The target is a glutathione S-transferase domain protein from Rhodobacterales, and the sequence shown may cover just one domain of it. The binder is a nanobody of 113 residues.

Target sequence: MTAPDARLTVIQRPLSGNCWKVRLCLAEVQRPYRTVAPEDLPEAAFSRFSRRRRIPVLLEEGRPPLEESAAILLRLARGTDLLPERFGDVVLSWLIWDQAELSKPLALPRHYARTGQSGARAEEIARLRQEAHAGLAFLDGWLSARDWLAGDGFTVADLGLHCYVALAGEGGTDIAPYPAVRAWLDRIRARPRWQPLTA

Starting nanobody: QVQLQESGGGLVQAGGSLRLSCAASGNLSRFILMGWYRQAPGKEREFVAAILSVGVAAYADSVKGRFTISRDNAKNTVYLQMNSLKPEDTAVYYCASDSNKYWGQGTQVTVSS

Here is the predicted structure of the unmutated complex.
């Protein structure tokens, strides 16, 4: 849902897993937005919007730029069923766990593959893959008795965590051993406004 | 389909001030980023300042502290207030929008010693 006159803008790249989280959230909450690539901004301007020159960045009229995909998800989901008040701390707990335990071991091998670094980084990738499998096994066990990560329904915890899990194969991490994780991905992909990484 | 028109250039003595304006044909609020660039004779066009729709501004080091960019979406206008001007600021100043896709025709600023 992109619109030229939208008052909400995301600095993003289409193939970024973290940016994909934000686009999916915007689709779920049905908010029109515009996108801009960081390459299309002067360096001086981008460095004022992003402390570490990272994406996504949310630009909302009347508010300062907001960084970090997890924070952006919380902002966009506030007041919606994607962030129910009674489970807010549980949703946050999952998003923190993702950043600490799951997202980097999935994302870095993918990054190395996409940038031709897999050979040079093989030992690091092997360690990251072991960490990813440990995180996926935990996630599979949790989901074996539950449809969703937090509470009784789909939240930004599910939306946020699933993106790099869905991309795991691009980094050489096979999710075939995790049937509850695979079923969870199928439930998320069946949502009416779900969009693949590249639409 | 977007036209940008600069005005406010001219001749000024070193230490003086000028205020440039950039009028947009259409609703300025639709542009995420508006900016000013300049080109001195024989040099490449260089970044001067930019401002987001949310009001956050960025400046080249050479003008930081002396120049101020602002935008007035109700008037469809972006401004560049230039203070403490130096002969090195002599250039044609161009207004640009979103990803430098739209450019004005430029306004001459000449700073004499």
């Amino acid at each position: 849902m992109t619109a030229p006159d939208a008052r909400l803008t995301v600095i993003q790249r289409p193939l970024s897993g973290n940016c994909w989280k934000v686009r999916l959230c915007l689709a779920e909450v049905q908010r029109p937005y515009r996108t801009v690539a960081p390459e299309d901004l002067p360096e001086a301007a981008f460095s004022r919007f992003s402390r570490r020159r990272r994406i996504p960045v949310l630009l909302e009229e009347g508010r300062p730029p907001l960084e970090e995909s997890a924070a952006i998800l919380l902002r966009l989901a506030r007041g919606t069923d994607l962030l129910p008040e009674r489970f807010g701390d549980v949703v946050l707990s999952w998003l923190i766990w993702d950043q600490a335990e799951l997202s980097k071991p999935l994302a870095l091998p993918r990054h190395y593959a996409r940038t031709g670094q897999s050979g040079a980084r093989a030992e690091e990738i092997a360690r990251l893959r072991q960490e990813a499998h440990a995180g996926l096994a935990f996630l599979d066990g949790w989901l074996s008795a539950r449809d969703w990560l937090a509470g009784d329904g789909f939240t930004v915890a599910d939306l946020g965590l699933h993106c790099y899990v869905a991309l795991a194969g691009e980094g050489g991490t096979d999710i075939a051993p995790y049937p509850a994780v695979r079923a969870w991905l199928d439930r998320i992909r069946a949502r009416p406004r779900w969009q693949p990484l590249t639409a | 389909q977007v036209q940008l028109q600069e005005s406010g250039g001219g001749l000024v003595q070193a230490g003086g001030s000028l205020r440039l304006s950039c009028a947009a044909s259409g609703n300025l609020s639709r542009f995420i980023l508006m900016g000013w660039y300049r080109q001195a004779p024989g040099k490449e066009r260089e970044f001067v300042a930019a401002i987001l729709s949310v009001g956050v501004a960025a400046y080249a080091d050479s003008v930081k502290g002396r120049f101020t960019i602002s935008r007035d979406n109700a008037k469809n206008t972006v401004y560049l207030q230039m203070n403490s001007l130096k002969p090195e600021d002599t250039a044609v100043y161009y207004c640009a929008s979103d990803s430098n896709k739209y450019w004005g025709q430029g306004t001459q600023v000449t700073v004499s010693s």

The site spans target strands carrying T9, R34, V36 and L59, helical residues including D40, A45, R48 and F49, and nearby loops. Initially, the nanobody's CDR1 lies along R34 and V36, CDR2 faces F49, and CDR3 meets D40. Both chains are numbered sequentially, without an antibody numbering scheme.

All structures here are modelled, so read every effect on binding as a prediction rather than a measurement. Each mutant is built on the current lead and compared with it.

## Mutant 1: L33V and D98G

Problem: Should L33V with D98G be considered a downgrade from the starting design?

Solution: No, it is a predicted upgrade and becomes the current lead. In CDR1, the shorter valine keeps target L41 but gives up P42 and F49. CDR3 position 98 has no steady contact either way. Elsewhere, binder S29 and Y59 gain backbone hydrogen bonds to target R34 and R48, respectively, and binder D61 forms a salt bridge with R48. Smaller side chains may let the nanobody settle differently, though neither substitution can be credited alone.

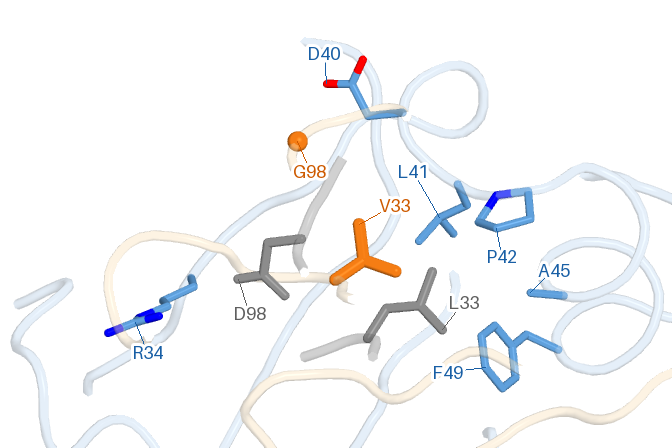
L33V and D98G near target D40, L41, P42 and F49, with old side chains gray, new ones orange and target residues blue. The close-ups each come from a single predicted structure, whose polar contacts are dashed; the text counts only contacts that most of the models share.

## Mutant 2: V54R and V56M

Problem: In the model, do V54R and V56M tighten or loosen the complex?

Solution: They loosen the modelled complex. In CDR2, arginine leaves target R7 and L8 for D5 and A6, hydrogen-bonding to the D5 backbone and forming a salt bridge with E61. Methionine keeps target F49 and adds L59. The new contacts may not repay the cost of ordering two long, flexible side chains.

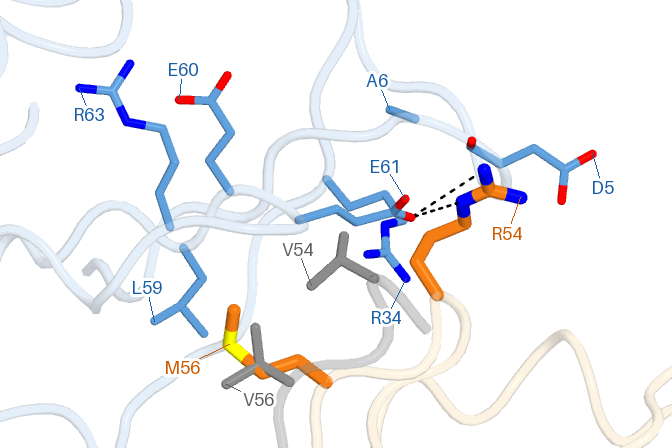
V54R and V56M beside target D5, A6, L59 and E61.

## Mutant 3: L52N and Y59N

Problem: Should L52N with Y59N be avoided?

Solution: Yes, predicted binding drops sharply, and the mutant cannot be placed reliably. In the current lead's CDR2, L52 rests against target F49 and L59, while Y59 bonds through its backbone to target R48. Putting polar asparagine against that hydrophobic patch is a plausible cause.

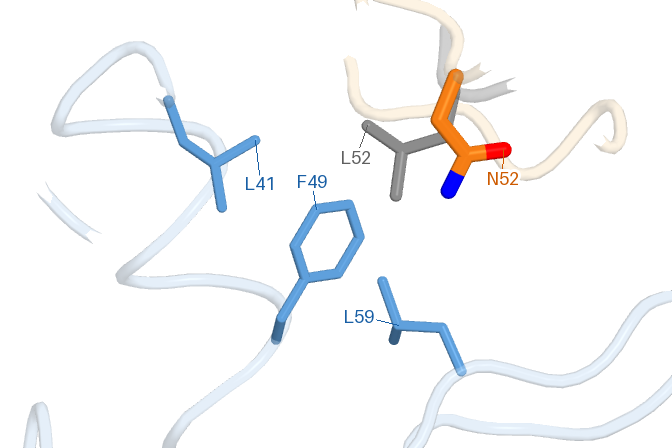
L52N laid onto the earlier design's pose, near target L41, F49 and L59.

## Mutant 4: Y59D and S99G

Problem: Is Y59D with S99G a step down from the current lead?

Solution: No, it is predicted to be essentially a lateral move, so the lead stays. Aspartate retains the backbone bond to target R48 and adds a salt bridge. In CDR3, glycine replaces serine's hydrogen bond and packing at target D40 with a backbone-to-backbone bond. Binder A50 and L52 gain contacts, but S29 loses target R34 and I32 loses V36, perhaps cancelling the gains.

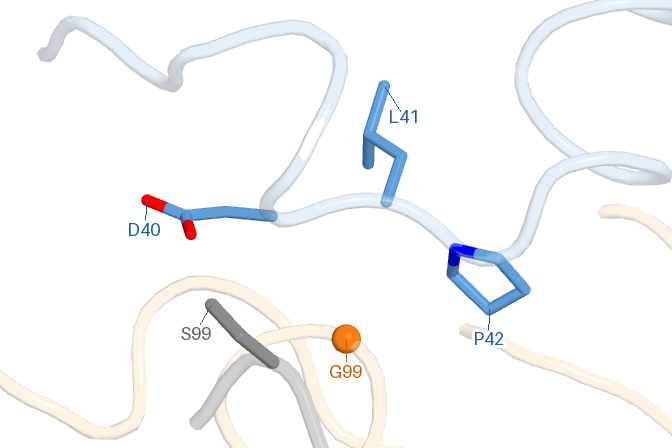
S99G beside target D40, L41 and P42.

## Mutant 5: V54N, A57T and S99G

Problem: Do V54N, A57T and S99G tighten or loosen the modelled complex?

Solution: They are predicted to tighten it greatly, and all three enter the current lead. Where valine only nestled against target R7 and L8, asparagine hydrogen-bonds to T9 and the backbones of R7 and L59. Its short amide, both donor and acceptor, seems well matched to these polar groups. Binder position 57 still only grazes target F49, and G99 bonds to the target D40 backbone. Binder L52 trades target L59 for T9, while binder V56 gains L59 and E60. N54 is the likeliest contributor, but it is not tested alone.

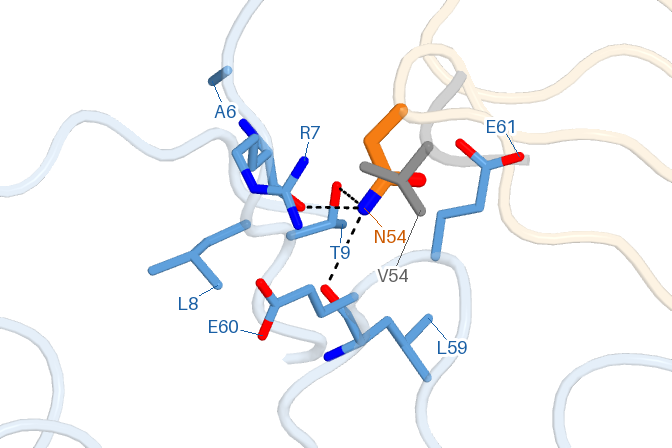
V54N among target R7, L8, T9 and L59.

## Mutant 6: N54R and G55F

Problem: Is N54R with G55F a combination to avoid?

Solution: Yes, computed binding falls steeply. Arginine loses asparagine's hydrogen bonds and merely brushes target D5, apparently too long for the same niche. Phenylalanine leans on target E61, which glycine hardly reached. Binder S29, I32 and L52 also lose contacts, suggesting disruption beyond the CDR2 tip.

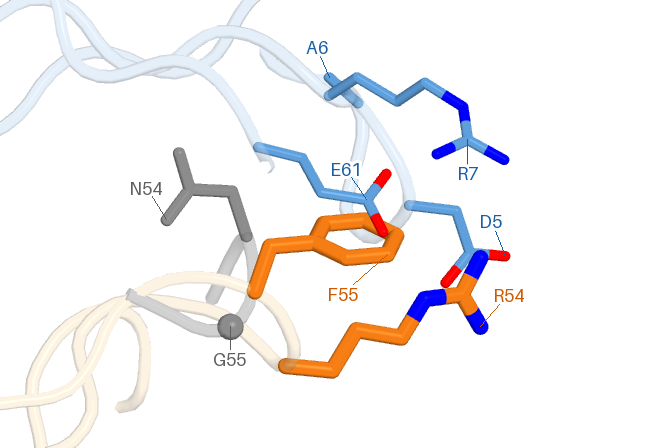
N54R and G55F near target D5, R7 and E61, with the old binder laid onto the new pose.

## Mutant 7: G98H and G99F

Problem: Should G98H with G99F count as a downgrade?

Solution: Yes, a large predicted downgrade, with no dependable binding arrangement. Both CDR3 glycines sit by target D40 in the current lead, with G99 bonded to its backbone. Two rings probably crowd this close approach.

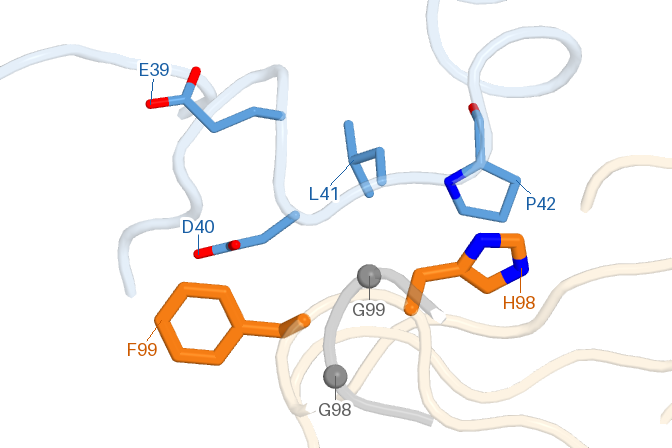
G98H and G99F laid onto the earlier design's pose, near target E39, D40 and L41.

## Mutant 8: I32A and G99V

Problem: Does the model show a tighter or looser complex with I32A and G99V?

Solution: The modelled complex is looser. In CDR1, alanine keeps target R34 but loses isoleucine's hydrophobic contact with V36. Valine touches target D40 without glycine's backbone bond, perhaps because its branched side chain restricts the loop. Either loss could matter.

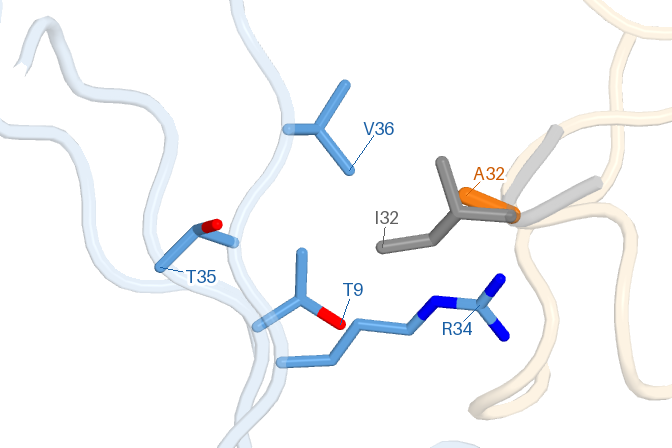
I32A facing target T9, R34 and V36.

## Mutant 9: S53T and G99A

Problem: Should S53T with G99A be avoided?

Solution: Not necessarily; the pair is predicted to be about neutral, and the lead is unchanged. Threonine in CDR2 loses serine's hydrogen bond to target R34, and binder S29 loses its bond there too. Alanine preserves the backbone bond to target D40 and adds packing, while binder V33 gains target P42. Position 99 appears to have room for a methyl group.

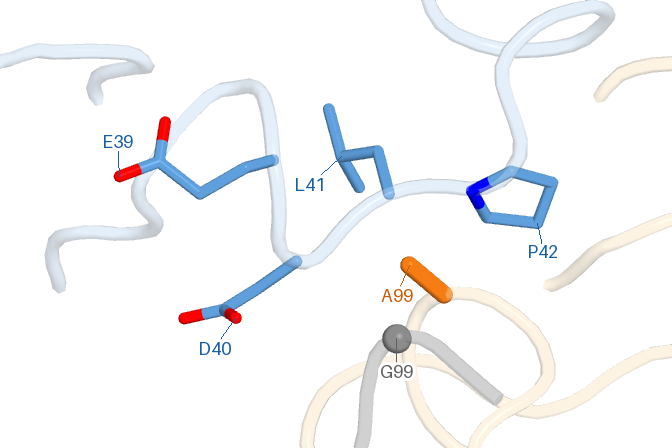
G99A beside target D40, L41 and P42.

## Mutant 10: R30S, I32L and N54V

Problem: Would R30S, I32L and N54V together be a downgrade?

Solution: Yes, a severe one in the model. Serine gives up arginine's faint contact with target R34, while leucine retains both R34 and V36. Valine still touches target R7 but cannot make asparagine's side-chain hydrogen bonds, and binder S29 loses its bond to R34. This supports a role for N54, although the CDR1 substitutions may share the blame.

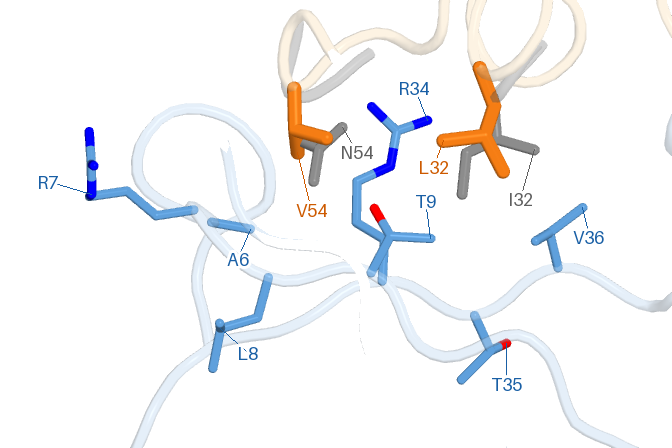
N54V and I32L near target R7, T9, R34 and V36.

## Mutant 11: A50P, T57R and Y59S

Problem: Do A50P, T57R and Y59S tighten or loosen the predicted complex?

Solution: They loosen the predicted complex considerably. Proline presses against target A45 and F49, arginine finds no steady partner, and serine keeps the backbone bond to R48. Binder F47 loses target P42, and binder A58 loses A45 and F49, though binder V33 and N100 gain P42. Proline may distort the strand leading into CDR2.

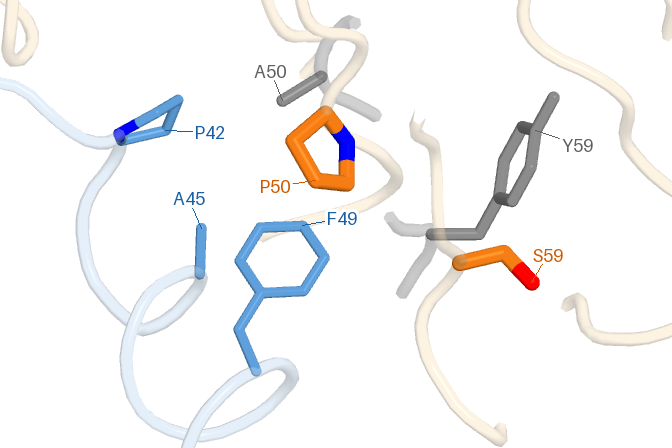
A50P and Y59S with target P42, A45 and F49.

## Mutant 12: N54M and G55Y

Problem: Is it best to avoid N54M with G55Y?

Solution: Yes, expected binding is far weaker, and the model settles on no trustworthy placement. Methionine lacks the amide that links binder N54 to target R7, T9 and L59. Tyrosine adds bulk near target E61, where glycine may help CDR2 turn.

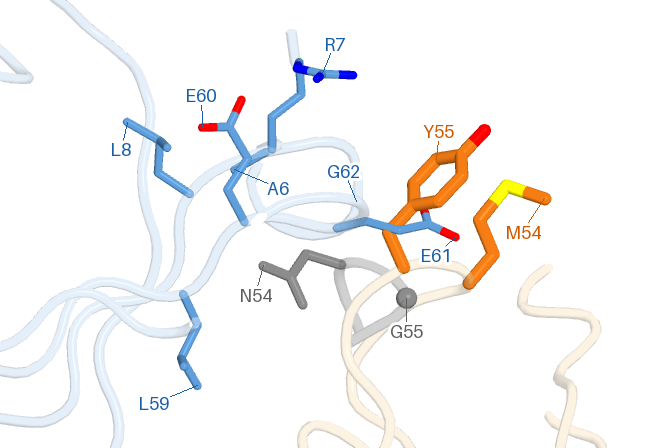
N54M and G55Y laid onto the earlier design's pose, near target R7, L59 and E61.

## Mutant 13: M34V and N100G

Problem: Is M34V with N100G a downgrade from the current lead?

Solution: No, it is a computed upgrade, and both substitutions are carried forward. Neither binder position, 34 in CDR1 or 100 in CDR3, steadily touches the target before or after. The contacts do not explain the gain; an effect on internal packing or loop shape is possible.

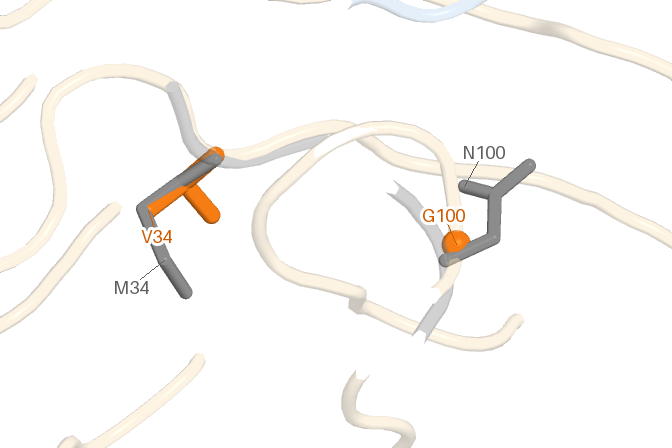
M34V and N100G, with no target residue close enough to be drawn.

## Mutant 14: Y59F and G98D

Problem: In the model, do Y59F and G98D tighten or loosen the complex?

Solution: They loosen the modelled complex markedly. Phenylalanine keeps the backbone bond to target R48, aspartate skims D40 as glycine did, and binder L52 loses target T9. These small changes explain little, but repulsion between binder D98 and target D40 would fit the predicted gain in mutant 1, which removed that aspartate.

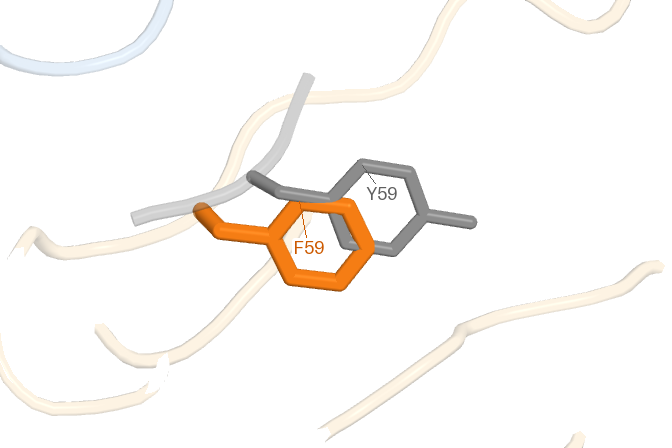
Y59F, with no target residue close enough to be drawn.

## Mutant 15: F31L and I32K

Problem: Should F31L with I32K be avoided?

Solution: Yes, predicted binding drops heavily. Leucine loses phenylalanine's light touch on target R34. Lysine keeps V36 and bonds to the target T35 backbone but leaves R34, whose positive charge may repel it. Binder L52 shifts from target T9 to L41, S29 loses its bond to R34, and N54 loses packing against R7.

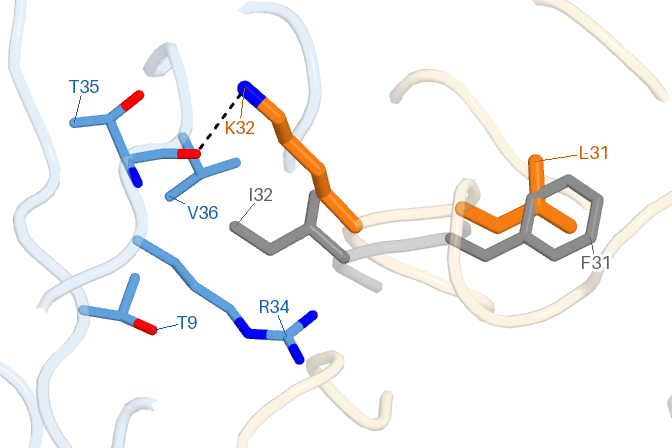
F31L and I32K beside target R34, T35 and V36.

## Mutant 16: I32S, L52D and G99L

Problem: Do I32S, L52D and G99L amount to a downgrade?

Solution: Yes, a major predicted downgrade, with no credible docking. Serine and aspartate replace hydrophobic side chains that cover target V36 and F49, respectively, and burying a charge is usually costly. Leucine may also obstruct the backbone approach to target D40.

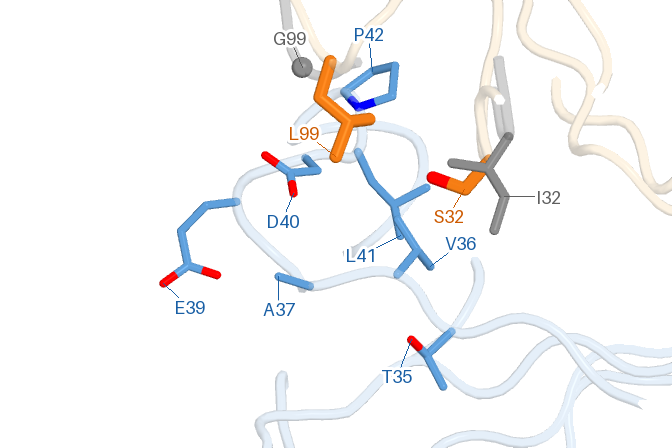
I32S and G99L laid onto the earlier design's pose, near target V36, D40 and L41.

## Mutant 17: I32H, A50Q and S53A

Problem: Do I32H, A50Q and S53A tighten or loosen the computed complex?

Solution: They are predicted to loosen it drastically, leaving the binder's placement uncertain. Histidine puts a polar ring where isoleucine meets target R34 and V36, glutamine adds bulk near P42 and A45, and alanine removes the hydroxyl available to bond with R34. Their separate effects are unknown.

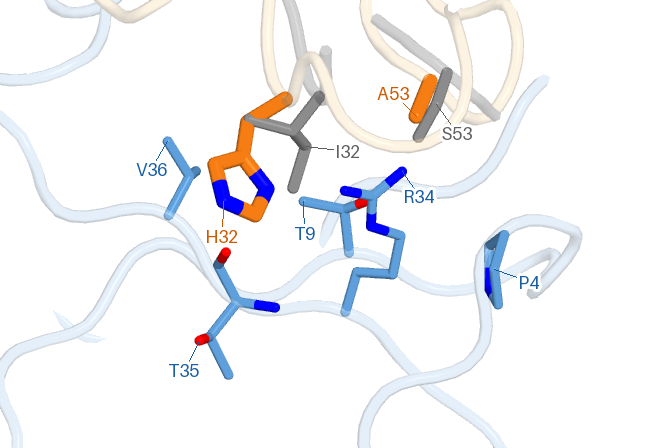
I32H and S53A laid onto the earlier design's pose, near target T9, R34 and V36.

## What the target wants

The best design is mutant 13, carrying L33V, M34V, V54N, A57T, D98G, S99G and N100G. Its interface is modelled with confidence, and it is predicted to bind far better than the starting nanobody.

Final nanobody: QVQLQESGGGLVQAGGSLRLSCAASGNLSRFIVVGWYRQAPGKEREFVAAILSNGVTAYADSVKGRFTISRDNAKNTVYLQMNSLKPEDTAVYYCASGGGKYWGQGTQVTVSS

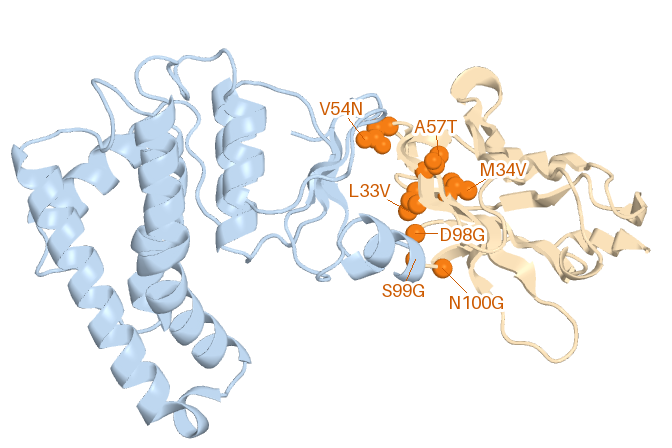
The whole final complex, with the target pale blue, the binder pale orange and side chains that differ from the start as orange spheres.

The predictions favor a CDR2 with a short polar amide at N54, bonded to target R7, T9 and L59, and hydrophobic L52 and V56 against target F49. In CDR1, they favor aliphatic I32 over target R34 and V36, with compact V33 against L41. Binder framework residues Y37 and F47 cover target P42.

Two target arginines anchor the polar contacts: R34 pairs with binder S29 and S53, and R48 with the binder's Y59 backbone and acidic D61. In CDR3, the models favor glycine at 98 and glycine or alanine at 99, preserving the backbone bond to target D40.

The predictions discourage long side chains at binder position 54, rings at 55, anything larger than alanine at 50, polar replacements at 32 or 52, aspartate at 98, and bulk at 98 or 99. Because every mutant combines substitutions, these preferences are inferences, and added contacts or salt bridges do not by themselves ensure better predicted binding.